The surface this nanobody covers belongs to a bacterial phosphoribosyltransferase domain-containing protein. It spans two helical stretches and the adjoining loops and strands, with exposed isoleucines among charged side chains. All structures and binding effects described here are computed, and would need experiments to confirm them.

Target sequence: MEDFEVKCSGSKIYFKNREDAAHKLIEILPIEKMRLEDWTVVASSFGGFSIAKIIAKKLDAQFKILFTEKVLAPNNEECEIAIVTESEEVVIHEELARSFDLSLDFIYSKSKYVYESMILNKLSKFRSGERIKDIKDKNILLVDEGLNTGLTMMACIKTAINLGAKSVSVAIPILPNASIQTIESIADDLYYVESLDHFISINYYYNELEEVTFEDIKNIKDK

Starting nanobody: QLQLVESGGGLVQAGGSMRLSCAASGTLTPRVMGWHRQAPGKQRELVARIILDVTYLDDSVKGRFTISRDNTKNTVYLQMNSLKVEDTAVYYCAAVVGKGAGSEDDVDYWGQGTQVTVSS

Predicted starting complex, target first:
Amino acid sequence: MEDFEVKCSGSKIYFKNREDAAHKLIEILPIEKMRLEDWTVVASSFGGFSIAKIIAKKLDAQFKILFTEKVLAPNNEECEIAIVTESEEVVIHEELARSFDLSLDFIYSKSKYVYESMILNKLSKFRSGERIKDIKDKNILLVDEGLNTGLTMMACIKTAINLGAKSVSVAIPILPNASIQTIESIADDLYYVESLDHFISINYYYNELEEVTFEDIKNIKDK
Amino acid sequence: QLQLVESGGGLVQAGGSMRLSCAASGTLTPRVMGWHRQAPGKQRELVARIILDVTYLDDSVKGRFTISRDNTKNTVYLQMNSLKVEDTAVYYCAAVVGKGAGSEDDVDYWGQGTQVTVSS
């Protein structure tokens, strides 16, 4: 582990920006082997979109995004109690749901509302209403800018498996050490540049990590 | 080493139900377990697989078949409902201990197969 720069809060900077993170991931990925295989690189979030695109270009692979949405605790926009994907896969943060005393019925009802009000809208605007295609029998590399709880990534892994992927691997610039075993229990391979015992949040480890909106990725797609 | 023992096959009328079981024994714990089938004159095809609690079912059986796994017994089950004559095949239990999500090329261990025959 090398020190580059210490932020005001004492956290270490590992990546200048998303492009730097993508290039560092490329340095550790088995690029030449993967280029001989049929891979599809899938961004698991808006923040991972540019990283996944750079990796896909290096692999000469297909590039896609899998849409997800956060299901938030009542009156608390900072608490993600579940993640729902475009295939209606729901992954619940069980400990957090219990601390808010939320029933499964409530969580699934809210997930359906979030799916219908937010995810369907993204599908309409980005893919003419169609869900992600061409996952069956493909080697899938899921890519994000980092993990916090890992809920979004778990939801995406489960979705890719449910859609019939041949293999599901994950490439993440930085993640908590605690999440490694969880991801490795279900994914085929996990690739990362840095893993930390004392993980604060993703943005602390990037010098530049501006928010990526749906309109940002829509504009990139439209060129 | 891993050994797979299938059970539950046989003859059934169209519209009927059948449950296949596959017990894995040995020193290895497979990451993926699943079922393939081979109909007369056809290639072996993936029917269903399970990784932890996440399942995949082929489109031809979706809504009719269910796969489940008892991790304490390393046993996988295939519940087959609303059976059709075209479901007639030899069903093979499959296990992956290495990489891959259970396509034929990824399978490290196969069972000997169990015949399922659906009569009209």
């Amino acid at each position: 582990m090398e020190d580059f720069e210490v932020k005001c809060s004492g956290s270490k900077i590992y990546f200048k920006n998303r492009e730097d993170a993508a290039h560092k991931l490329i340095e550790i990925l088995p690029i030449e082997k993967m280029r001989l295989e049929d891979w599809t690189v899938v961004a698991s979030s808006f923040g991972g979109f540019s990283i996944a695109k750079i990796i896909a270009k290096k692999l000469d692979a297909q590039f896609k995004i899998l849409f997800t949405e956060k299901v938030l605790a009542p009156n608390n926009e900072e608490c993600e109690i579940a993640i729902v994907t475009e295939s209606e896969e729901v992954v619940i943060h069980e400990e957090l749901a219990r601390s808010f005393d939320l029933s499964l019925d409530f969580i699934y009802s809210k997930s359906k509302y979030v799916y219908e009000s937010m995810i369907l809208n993204k599908l309409s605007k980005f893919r003419s209403g169609e869900r992600i295609k061409d996952i069956k029998d493909k080697n899938i590399l899921l890519v994000d800018e980092g993990l916090n709880t890992g809920l979004t990534m778990m939801a995406c892994i489960k979705t890719a498996i449910n859609l019939g992927a041949k293999s599901v691997s994950v490439a993440i610039p930085i993640l908590p050490n605690a999440s490694i075993q969880t991801i490795e229990s279900i994914a085929d391979d996990l690739y990362y540049v840095e893993s930390l015992d004392h993980f604060i949040s993703i943005n602390y480890y990037y010098n530049e990590l501006e928010e990526v909106t749906f309109e940002d990725i829509k504009n990139i797609k439209d060129k | 080493q891993l050994q797979l023992v299938e059970s539950g096959g046989g003859l059934v009328q169209a519209g009927g139900s059948m449950r296949l079981s596959c017990a894995a024994s040995g020193t290895l714990t497979p990451r993926v377990m699943g079922w393939h089938r081979q109909a007369p004159g056809k290639q072996r095809e993936l029917v269903a697989r399970i990784i932890l609690d996440v399942t995949y079912l082929d489109d031809s059986v979706k809504g009719r078949f269910t796969i489940s796994r008892d991790n304490t017994k390393n046993t996988v089950y295939l519940q087959m409902n609303s059976l059709k004559v075209e479901d007639t095949a030899v069903y093979y239990c499959a296990a992956v201990v290495g990489k891959g999500a259970g396509s034929e090329d990824d399978v490290d261990y196969w069972g000997q197969g169990t015949q399922v025959t659906v009569s009209s």

Numbering runs sequentially along each chain, without an antibody scheme. At the start, the binder's CDR2 loop covers target I161 and I186, CDR1 reaches target D188, and CDR3 meets target K166, D188 and D189. Each round mutates the current lead, the best design so far, and is judged against it.

The first round combines D53→I in CDR2 with G100→I in CDR3, and modelled binding moves sharply downward. D53 formed a salt bridge with target K158, while the G100 backbone hydrogen-bonded to target D188. The variant cannot be placed reliably on the target. Lost charge or crowding at the former glycine could be responsible, and neither mutation is kept.

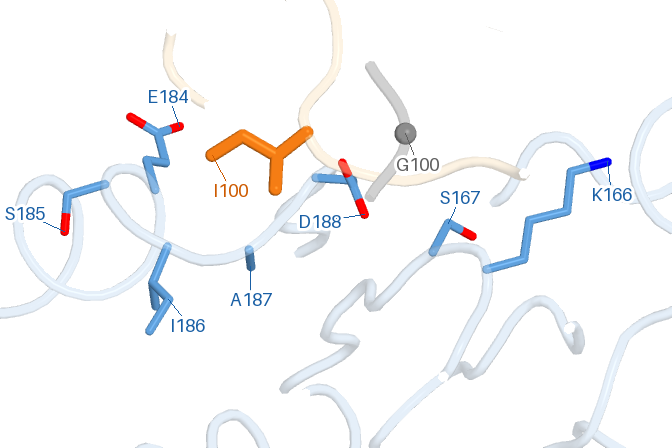
G100→I overlaid on the earlier pose near target K166, I186 and D188, with the old residue gray, the new one orange and the target blue. Throughout, dashed lines are the polar contacts of just the one model drawn; a bond that most other predictions lack is treated as absent in the text.

With I51→M in CDR2, predicted binding deteriorates greatly. I51 rested against target I161 and I186, whereas the variant has no dependable pose. Methionine is also hydrophobic, so that property alone seems insufficient here. The starting design remains the lead.

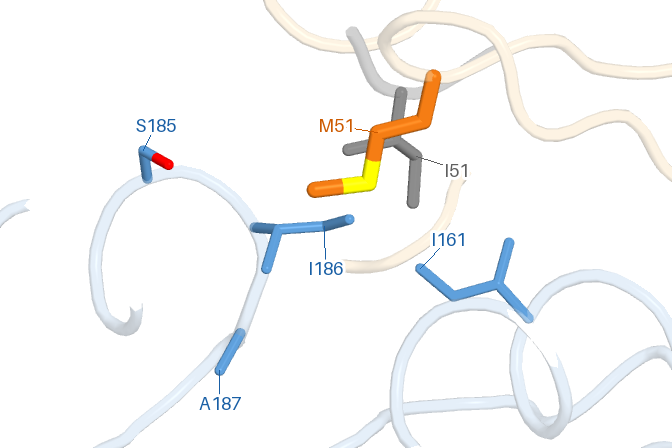
I51→M beside target I161, S185, I186 and A187.

The expected consequence of D106→Q in CDR3 is much stronger binding. Aspartate only grazed target K166, but glutamine lies against it and hydrogen-bonds to its backbone. Binder S103 also gains contact with that lysine and D105 forms a salt bridge to it, although R49 stops touching target G164. The amide can donate a hydrogen bond, which may settle the whole loop. Q106 is carried forward.

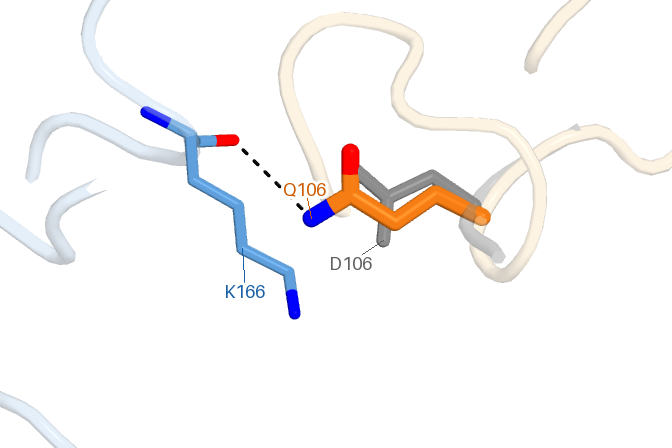
D106→Q beside target K166.

After I51→L and L57→Y together, computed binding is improved. The side chain at 51 shifts from target I161 to I186, while position 57 makes no lasting target contact before or after. Binder V54 picks up target N162, and D58 loses its salt bridge to target K136. Leucine's shape may suit this patch, but the mutations are not tested separately. Both join the lead.

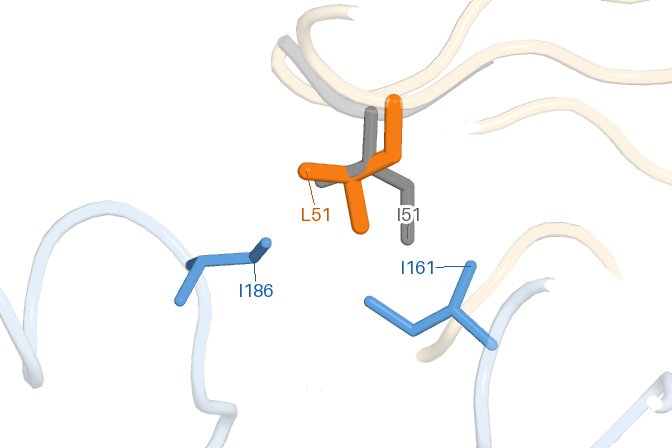
I51→L with target I161 and I186.

Per the model, R49→H in CDR2 sends binding far below the current lead. Arginine hydrogen-bonded to the backbone of target I161 and A165. Histidine makes no stable contact, probably because it is too short, and nothing arrives to compensate. It is discarded.

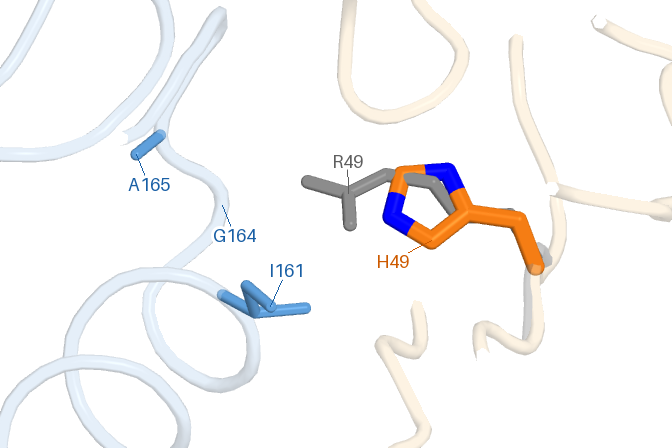
R49→H near target I161, G164 and A165.

With D53→Y, predicted binding deteriorates steeply. The salt bridge to target K158 disappears, and tyrosine finds no steady partner. Trading a charge pair for an unengaged ring plausibly explains the loss, and the lead keeps D53.

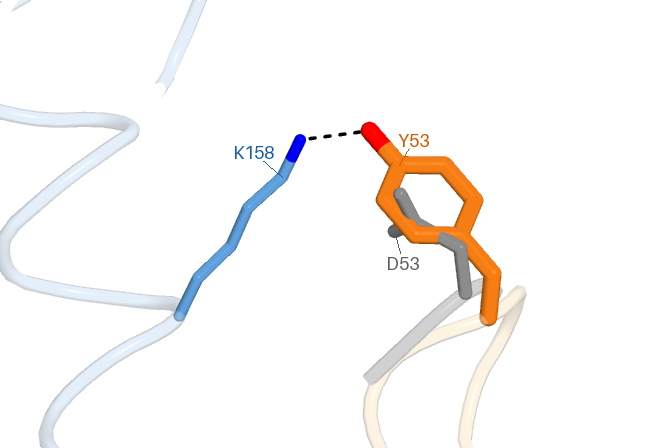
D53→Y near target K158.

Pairing R31→L in CDR1 with G100→E results in much weaker modelled binding. R31 formed a salt bridge with target D188 and hydrogen-bonded to the backbone of target I186. Leucine's side chain can do neither, and glutamate would bring negative charge near D188. With no trustworthy pose, these explanations remain inferences. The pair is dropped.

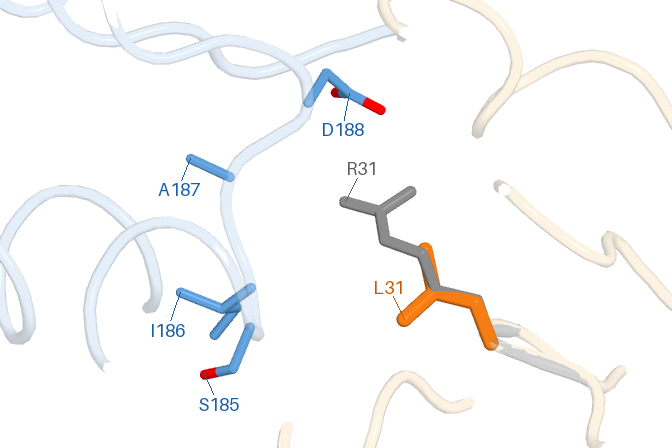
R31→L overlaid on the earlier pose, near target I186, A187 and D188.

After R31→K and Q106→S, expected binding is greatly reduced. Lysine keeps the salt bridge to target D188 but loses the hydrogen bond to target I186, and serine gives up glutamine's hold on target K166. Both changes remove a bond to the target backbone, so either could matter. The lead stands.

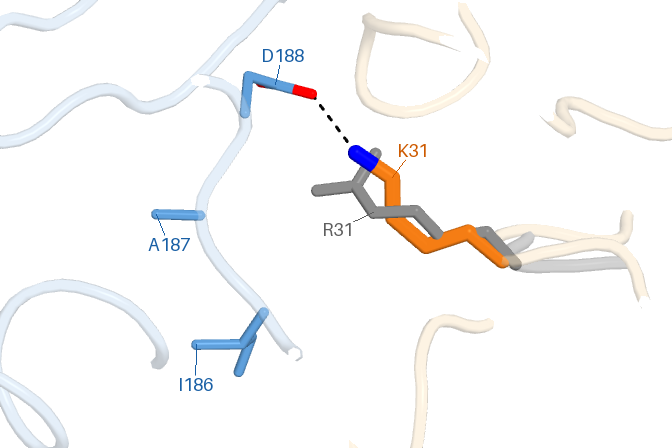
R31→K with target I186, A187 and D188.

Next come K99→T and G100→E in CDR3, and computed binding moves far downward. K99 lay against target D189 in a salt bridge, and the variant yields no credible pose. Removing a positive charge and adding a negative one likely clashes with the acidic target pair D188 and D189, though losing glycine may itself hurt. Neither mutation is retained.

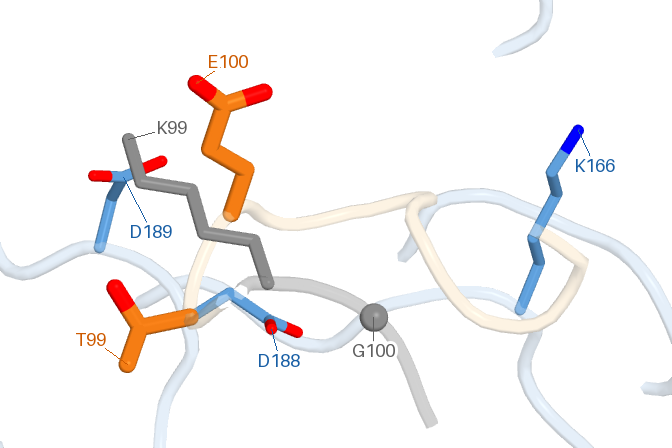
K99→T and G100→E overlaid on the earlier pose, near target K166, D188 and D189.

With R49→T, L51→K and A101→L, predicted binding improves over the current lead. T49 gives up arginine's hydrogen bonds. K51 still touches target I186, and now also bonds to its backbone and forms a salt bridge with target D188, as suits a hydrocarbon stem with a charged tip. In CDR3, L101 keeps alanine's backbone hydrogen bond to target K166 and adds packing against target I161, A165, K166 and S167.

Elsewhere, binder L52 gains target S185 and D58 regains target K136, while R31 loses its bonds to target I186 and D188, and D53 its bridge to target K158. The gains apparently outweigh the losses, though no single mutation can take the credit. All three are carried forward.

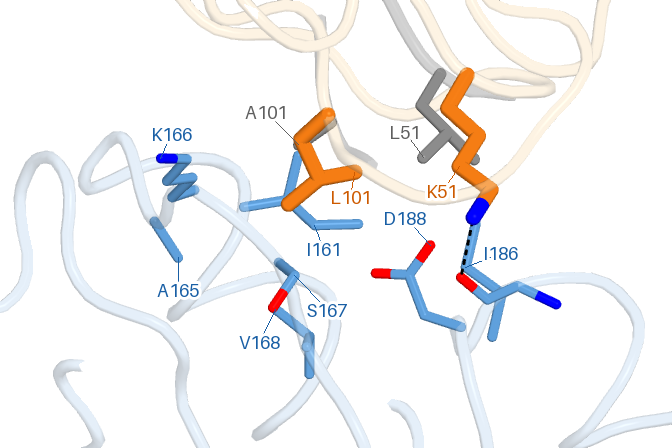
A101→L and L51→K among target I161, A165, K166, S167, I186 and D188.

The modelled consequence of K51→V with V54→L is weakened binding. V51 retains only the packing against target I186, while L54 adds that residue to its contacts with target K158 and I161. Binder R31 recovers its earlier bonds and L101 reaches target V168, but L52 leaves target S185. These gains may not repay the loss of lysine's polar contacts, and the lead is unchanged.

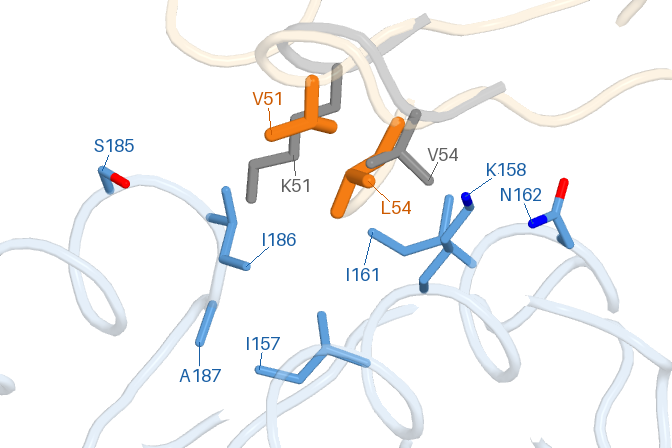
V54→L and K51→V near target K158, I161 and I186.

After Y56→V in CDR2 and K99→R, binding is predicted to be much reduced. Tyrosine covered target L163 and G164, whereas valine touches target I161 instead. Binder T55 and D58 also lose their links to target N162 and K136, respectively. Arginine keeps the contacts with target D189 and adds hydrogen bonds to target S167 and S169, so the smaller residue at 56 is the likelier, though unproven, cause. Both are set aside.

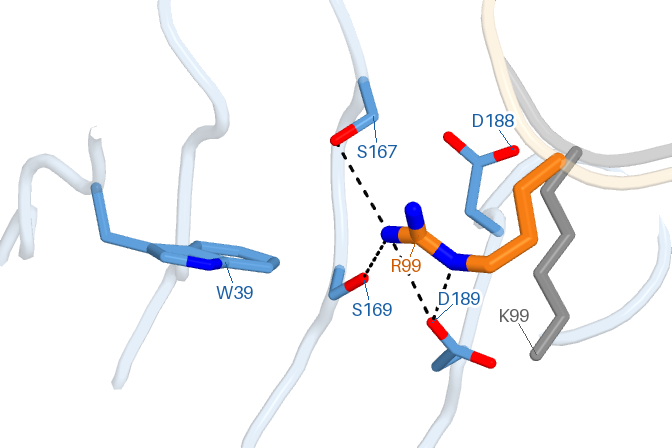
K99→R near target S167, S169, D188 and D189.

Combining R31→G, K51→H and L101→V moves computed binding steeply downward. In the lead, R31 bonds to the backbone of target A187, K51 engages target I186 and D188, and L101 packs around target K166. All three replacements have less reach, but without a reliable pose the contacts cannot explain the drop. The lead is retained.

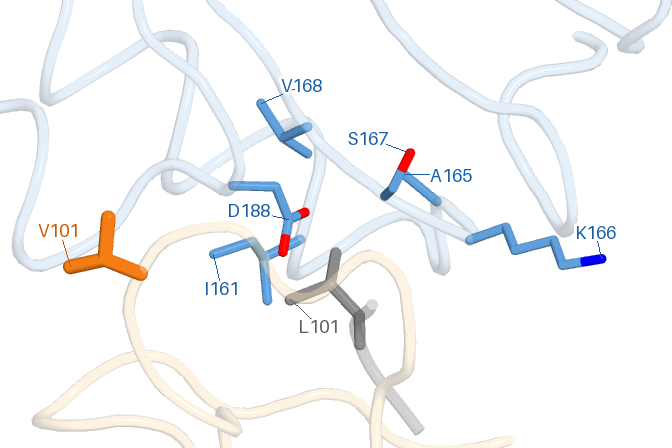
L101→V overlaid on the earlier pose, near target I161, A165, K166 and S167.

With Y56→W, D58→S and L101→I, expected binding deteriorates severely. W56 touches target G164 but no longer L163, and S58 forfeits the salt bridge to target K136. I101 keeps its backbone bond but exchanges target I161 and S167 for G164. Binder S103 leaves target K166, while R31 bonds to the backbone of target E184 and D53 regains target K158. Poorer packing and the lost charge at 58 may both contribute, and none of the mutations is adopted.

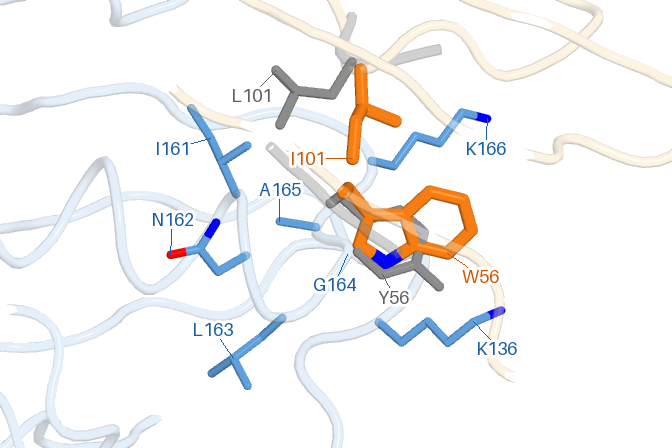
L101→I and Y56→W near target K136, I161, L163, G164 and K166.

The best design overall is the lead from round ten, predicted to bind far better than the start and modelled with a confident interface. Relative to the start, it carries R49→T, I51→K, L57→Y, A101→L and D106→Q.

Final nanobody: QLQLVESGGGLVQAGGSMRLSCAASGTLTPRVMGWHRQAPGKQRELVATIKLDVTYYDDSVKGRFTISRDNTKNTVYLQMNSLKVEDTAVYYCAAVVGKGLGSEDQVDYWGQGTQVTVSS

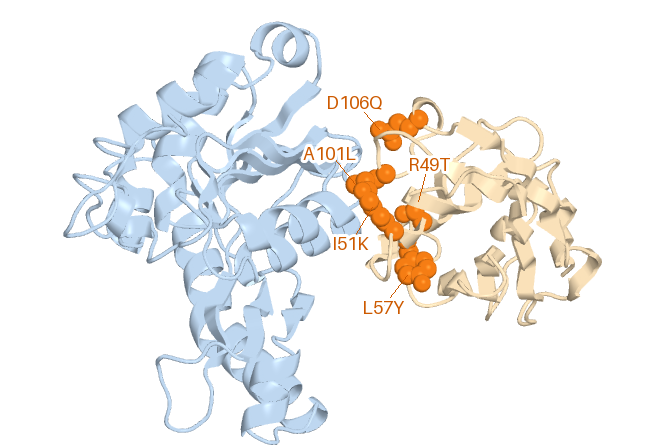
The final complex, with the target pale blue, the binder pale orange and side chains that differ from the start as orange spheres.

For this target, the predictions favor a binder that combines close packing with backbone hydrogen bonds and matched charges. The clearest single gain is glutamine at 106, which bonds to target K166 with support from binder S103 and D105. Lysines at 51 and 99 complement target D188 and D189, and aspartate at 58 pairs with target K136. Leucines at 52 and 101, valine at 54 and tyrosine at 56 supply the packing, though the evidence for these comes from contacts and combined mutations.

The predictions also favor keeping R31, D53 and G100. Every variant that replaces them fares much worse, although only D53 is tested alone. They argue against methionine at 51, negative charge near the target's aspartate pair, and giving up polar contacts, such as those of binder R49, without gaining others in return.